# Designing a minibinder against a GPW-like baseplate protein

The target is a putative phage-related baseplate assembly protein (GPW-like) from Campylobacterales, possibly just one domain of it: MSYLITLEDSIKRILLTPLGTRVMLPTFGSKLHTLIDKRADQTWKLLFISYVYEALKKWEPRAKIRKAIPNIDAVSGEVTISLELESADANQIQKLEIVYASA

The starting design is a 93-residue minibinder: MKREKLIKKLLKILEDFLKKIKSSENKEEVGEEFIKKFKNLIEKYPDQKDVYIEFLVDMMSGRLFKDFYDGLSDEDRDLIVKVGKEIYEKYLN

Predicted starting complex, target first:
Amino acid sequence: MSYLITLEDSIKRILLTPLGTRVMLPTFGSKLHTLIDKRADQTWKLLFISYVYEALKKWEPRAKIRKAIPNIDAVSGEVTISLELESADANQIQKLEIVYASA
Amino acid sequence: MKREKLIKKLLKILEDFLKKIKSSENKEEVGEEFIKKFKNLIEKYPDQKDVYIEFLVDMMSGRLFKDFYDGLSDEDRDLIVKVGKEIYEKYLN
């Protein structure tokens, strides 16, 4: 029986998986984990956006990113990703909010 | 005043870049031209590092030009992000 993964679930798997943690596929995932311990200034946001684009271009070609906005709650340290995606099938814009890290 | 004038200059060169990237056969050359223009502004106004980085974040995130982004291919959007990262690494890091 074949199994279908939604676009949202696929994006979550890619972004939440640190590179090198899949032994048989070490290039799967993202570099977002390298940003967890760092101060969330504008440079941090620049790198975050570039790493999201790199990972999704490689592993989820269905994801046509229109916006990628990282957010950090200054009190809790929670990191979220606000994505706007253009759906190829429906020609619609899908908005996703993904919790990357919780303190 | 000085910050606003710089932002207007950056928006002008970005608008030109986005128009050219949509119509150009040689997107790599268009990207190099944009990097050169951005670099020239950094050299002329070097004490405004925070303005340049904030502009690059807004450019790479897709917030600046809603109307222009509606004509861009995935490859065009990827080039915009790559160009922004290159400017940061070479001239603002």

The site spans a target helix, from Q42 to K57, and a neighboring stretch from K64 to P70, with E86 nearby. The helix offers nonpolar side chains such as L46 and I49, while K64, R66 and K67 carry positive charge. The binder approaches mainly with helices 3 to 5.

All structures and binding changes here are computed predictions, not laboratory measurements. Each candidate is built from and compared with the current lead, initially the starting design. Substitutions always refer to the binder.

## Helix 3 and its neighbors

I53V/L56Y/S61N brings a large predicted loss. In the current lead, these helix 3 positions contact target Q42, contact L46 and form a backbone hydrogen bond with A68, respectively. The candidate cannot be placed reliably, so the damaging change is unknown.

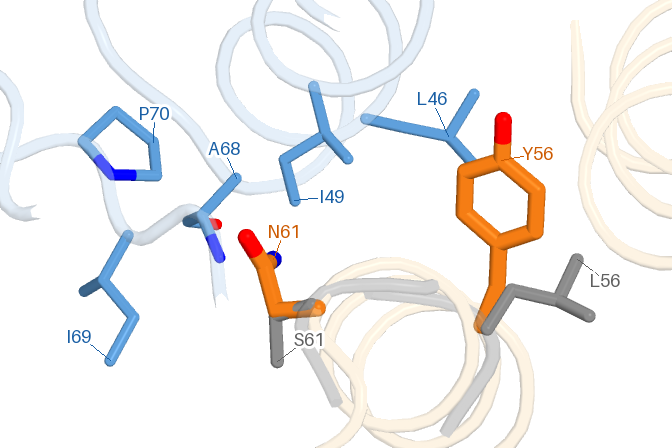
S61N and L56Y are overlaid on the lead's pose near target L46, A68 and I69, with old side chains gray, new ones orange and target residues blue. Each close-up shows one of several predicted models, with close polar atoms joined by dashes; the text goes by what most predictions agree on, which may be fewer bonds.

E54D/M60L/K85Y is expected to hurt badly. Binder E54 only grazes target Q42, but M60 rests against L46, and K85 on helix 5 forms a salt bridge with the target's own E54. Tyrosine cannot supply that charge, though an uncertain binding mode leaves its role unproven.

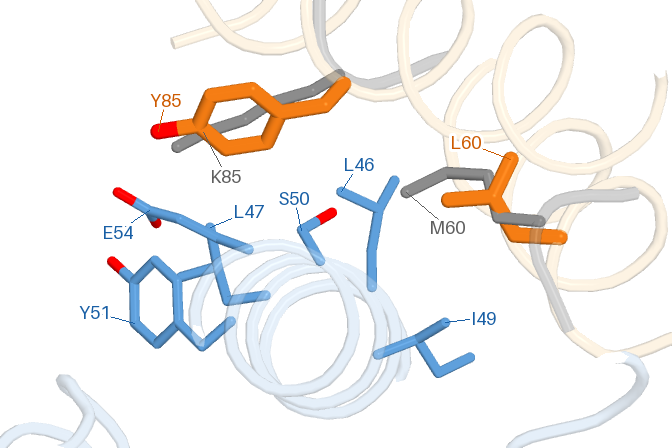
K85Y and M60L are shown with target L46, S50 and E54.

With L56E/S61Y, predicted binding is sharply reduced, and no dependable arrangement emerges. Putting a carboxylate against hydrophobic target L46 is plausibly costly, but the tyrosine beside A68 could also contribute.

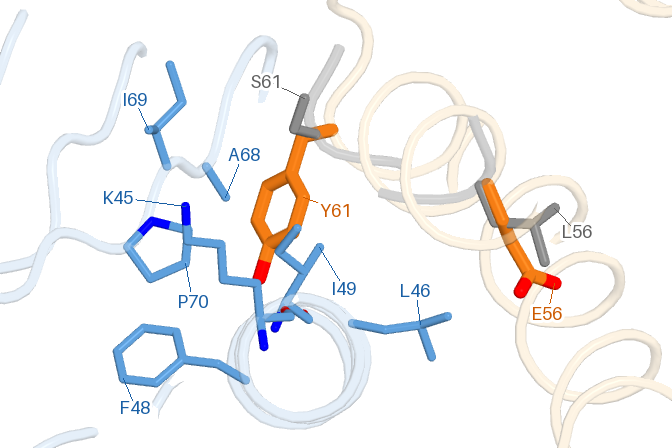
S61Y and L56E are superimposed on the lead's pose near target L46, A68 and I69.

The modelled interaction gets weaker with L56V/R63M/K85R. Binder V56 still reaches target L46, but loop residue 63 loses I69. R85 trades the E54 salt bridge for contact with L47 and a hydrogen bond to S50. Binder D70 gains packing against R66, while S61 loses its bond to A68. The new contacts apparently do not repay the losses.

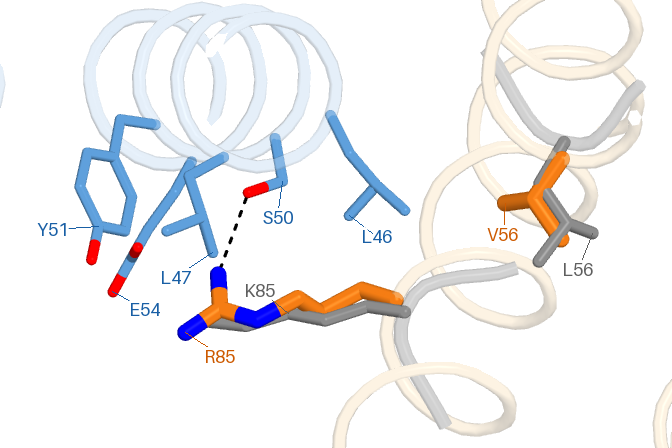
K85R and L56V appear with target L46, L47, S50 and E54.

V57I/R63A is predicted to be strongly deleterious. Binder V57 nestles among target Q42, K45 and L46, where an extra carbon may crowd, and alanine removes most of the side chain that meets I69. The modelled complex is too uncertain to test either idea.

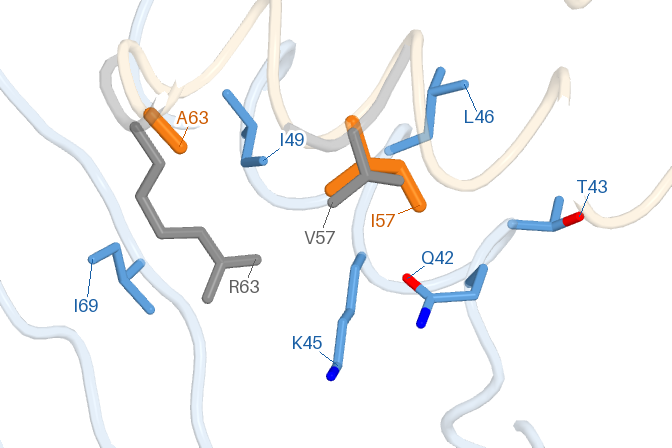
V57I and R63A are laid over the lead's pose beside target Q42, K45, L46 and I69.

Predicted binding falls with S61G/G62S, and the binder's placement becomes unclear. These positions end helix 3 and begin the following loop, with G62 brushing target R66 and K67. Moving the flexible glycine may disturb the backbone geometry behind the A68 hydrogen bond.

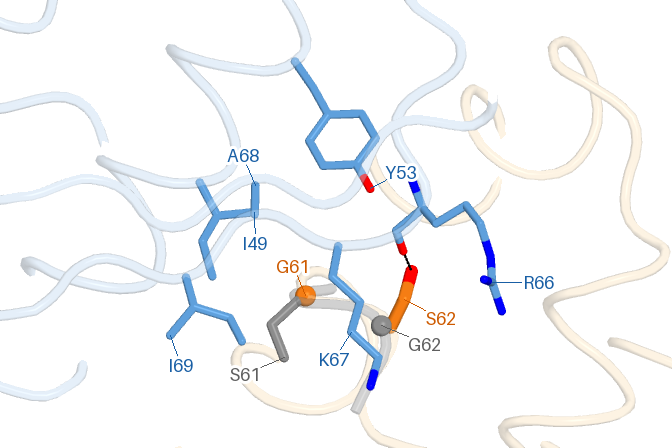
S61G and G62S are shown near target R66, K67 and A68.

## Helices 4 and 5 and the surrounding positions

Y69F/D78A/Y88Q is expected to hurt severely. Binder Y69 on helix 4 hardly meets target R66, whereas on helix 5, D78 pairs with K57 and Y88 covers T43 and L46. Losing a charge and an aromatic ring could each matter, but there is no trustworthy complex to inspect.

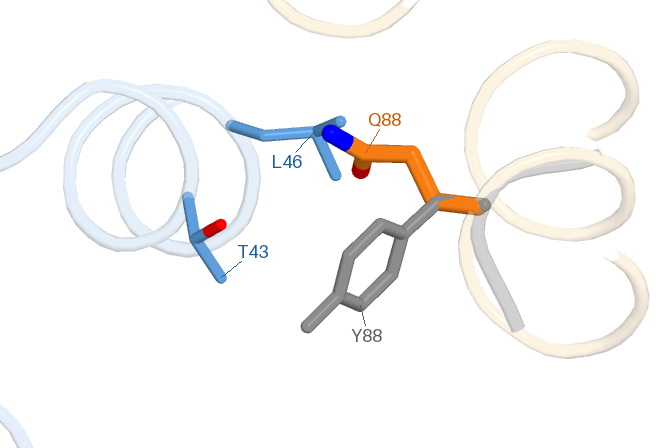
Y88Q is overlaid on the lead's pose next to target T43 and L46.

Another large predicted loss follows E54Q/V57M/S61T, which also lacks a reliable placement. On helix 3, methionine may fit poorly in the valine's niche at target Q42, K45 and L46, and branched threonine may strain the backbone near A68.

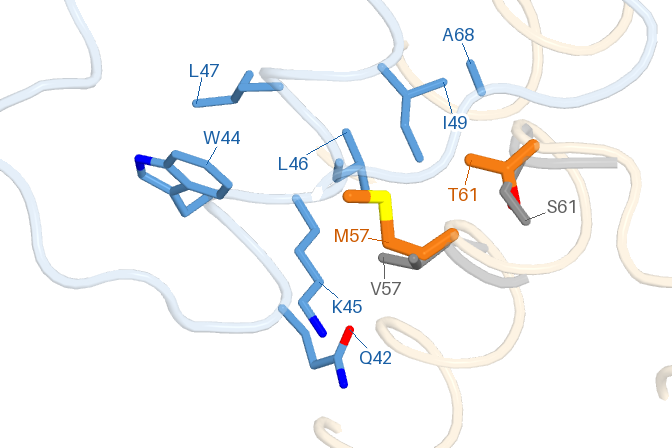
S61T and V57M are superimposed on the lead's pose near target Q42, K45, L46 and A68.

R3E/K66E/D74S is predicted to be beneficial and becomes the current lead. Binder position 66 on helix 4, previously without a stable partner, now forms a salt bridge with target K67. S74 still touches K64 but loses its charge pairing, and binder D78 loses its salt bridge to K57. Position 3 stays off the interface. Reversing the charge beside K67 is a plausible source of the gain, though it is not tested alone.

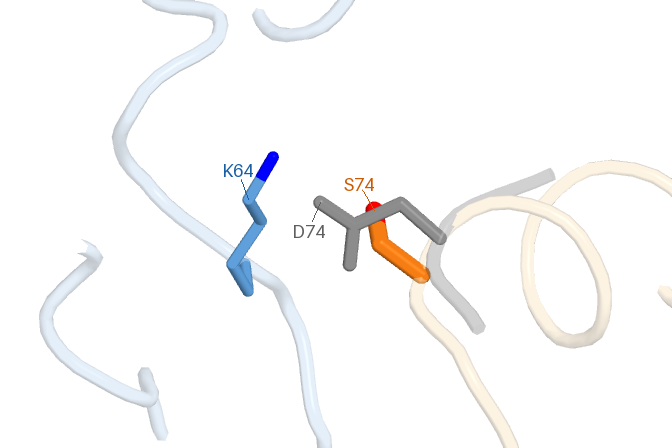
D74S is shown beside target K64.

With L56Y/E66L, the modelled interaction gets much weaker and the binding mode is unresolved. Leucine cannot keep the new salt bridge to target K67, and tyrosine again replaces the leucine facing L46. Either could be responsible.

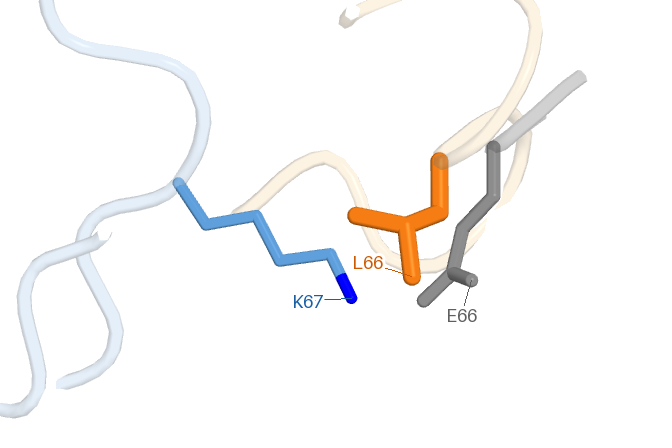
E66L is laid over the lead's pose beside target K67.

R77E/Y88F greatly reduces predicted binding. Binder R77 on helix 5 lies against the like-charged target R66 but forms a salt bridge with E86. Glutamate keeps the R66 contact and loses the bridge. F88 retains T43 and L46, while binder V81 loses S50. The E86 pairing may matter more than relieving repulsion from R66, although the missing tyrosine hydroxyl could contribute.

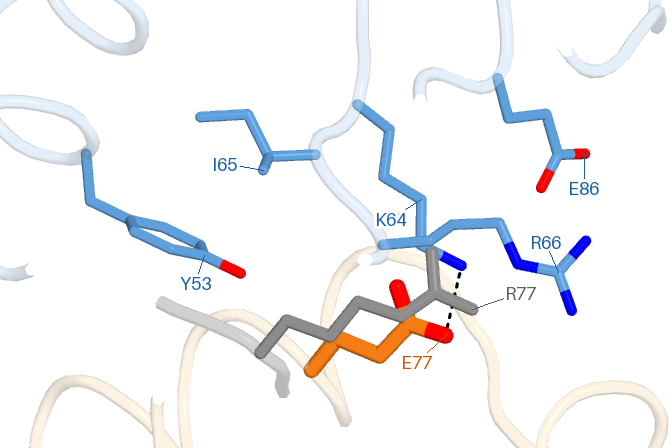
R77E is shown with target K64, R66 and E86.

## The surface around target I49 and Y53

K22I/S61E yields a predicted gain and becomes the current lead. Position 22 on helix 1 makes no lasting target contact. E61 gives up the A68 backbone bond and lies against target I49 and I69, probably through its methylene groups. Binder M60 and V81 also reach I49, and Y88 adds L47. V81 loses S50, and E66 loses packing against K67 but keeps the salt bridge. Broader nonpolar contact may explain the improvement.

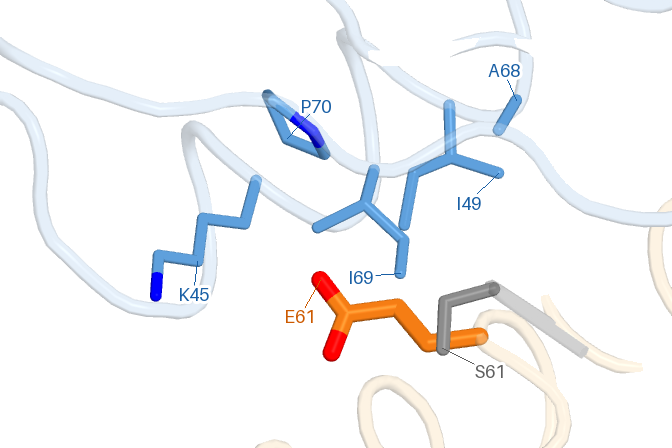
S61E appears with target I49, A68 and I69.

E54S/D78F is expected to help, and it takes over as the current lead. Binder position 54 still only grazes target Q42. D78 had just marginal contact with Y53 and K57, whereas F78 rests against both, and binder V81 regains S50. An aromatic ring suits a tyrosine and a lysine's hydrocarbon stem, making F78 the likelier contributor.

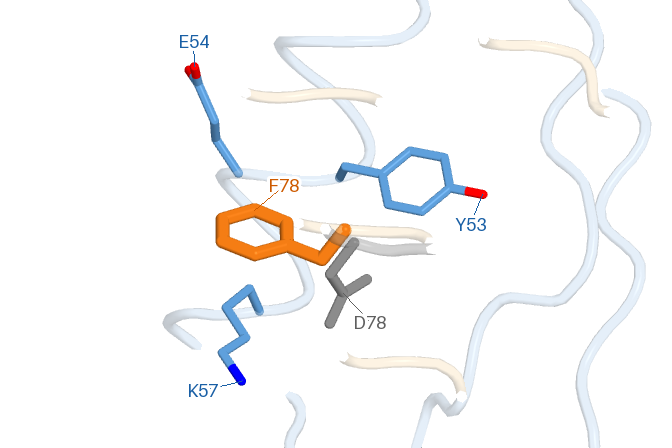
D78F is shown with target Y53, E54 and K57.

## Around the rim

E29K/G84A is predicted to be neutral, so the current lead stays. Position 29 on helix 2 remains off the interface, and position 84 on helix 5 loses only a faint contact with target L46. Binder M60 picks up S50 with no evident benefit.

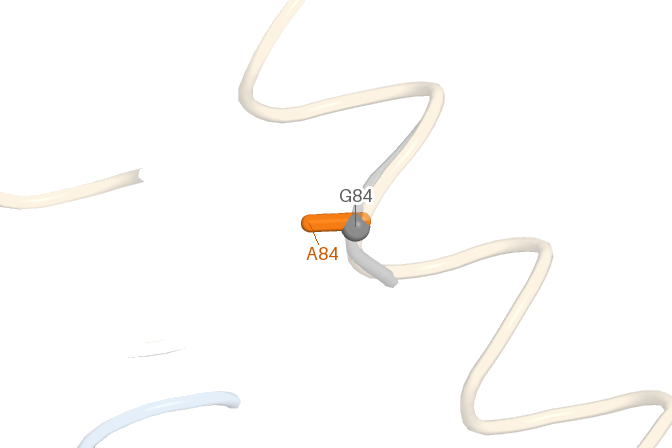
G84A is shown with no target residue close enough to draw.

Predicted binding drops steeply with G62N/R63Y/Y88E, leaving no credible placement. The two loop residues only skim target K67 and I69, but binder Y88 covers T43, L46 and L47. Glutamate probably suits that largely nonpolar patch poorly, and replacing the glycine may also distort the loop.

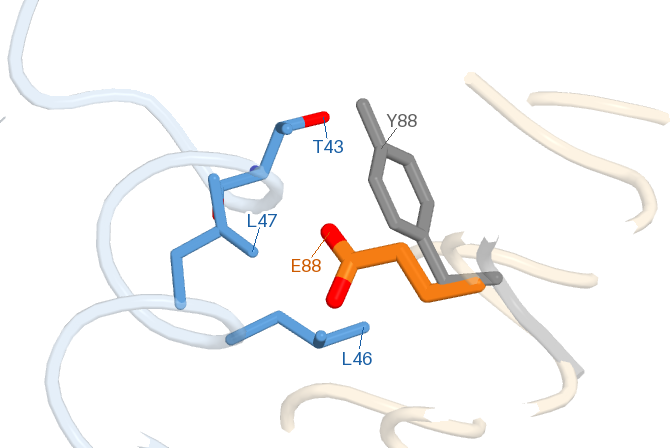
Y88E is overlaid on the lead's pose near target T43, L46 and L47.

S54L/R63Q/D70L is predicted to be highly deleterious. Positions 54 and 63 have only slight contact with target Q42 and I69, while binder D70 on helix 4 forms a salt bridge with R66. Losing that pairing is a reasonable suspect, but the complex is too poorly defined to confirm it.

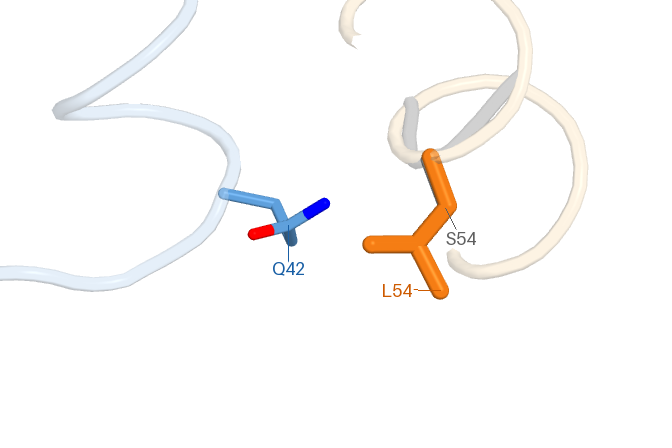
S54L is superimposed on the lead's pose beside target Q42.

## What the predictions favor

The best design carries R3E/K22I/E54S/S61E/K66E/D74S/D78F. Its interface is confidently modelled, and its predicted binding is far better than the start's.

Final sequence: MKEEKLIKKLLKILEDFLKKIISSENKEEVGEEFIKKFKNLIEKYPDQKDVYISFLVDMMEGRLFEDFYDGLSSEDRFLIVKVGKEIYEKYLN

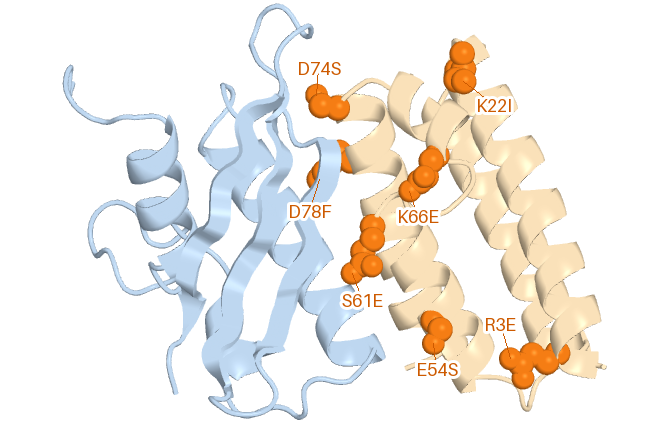
The final complex shows the target in pale blue and the binder in pale orange, with side chains that differ from the start as orange spheres.

Every candidate combines substitutions, so individual preferences remain inferences. The predictions favor nonpolar cover for the target helix: binder I53, L56, V57 and M60 over Q42 to I49, V81 over I49, S50 and Y53, and aromatic F78 and Y88 at either end. Binder E61 extends this cover to target I69.

Around that surface, they favor matched charges: acidic binder E66 and D70 against target K67 and R66, and basic R77 and K85 against E86 and E54. Not every salt bridge seems necessary, since those to target K57 and K64 disappear in an improved design.

The changes to avoid are those that remove the retained charge pairs, put polar side chains against target L46, or reshape the binder's 62–63 loop. Even conservative replacements at binder positions 56, 57, 60 and 88 appear only in candidates with weaker predicted binding, so the original side chains are the safer choice there.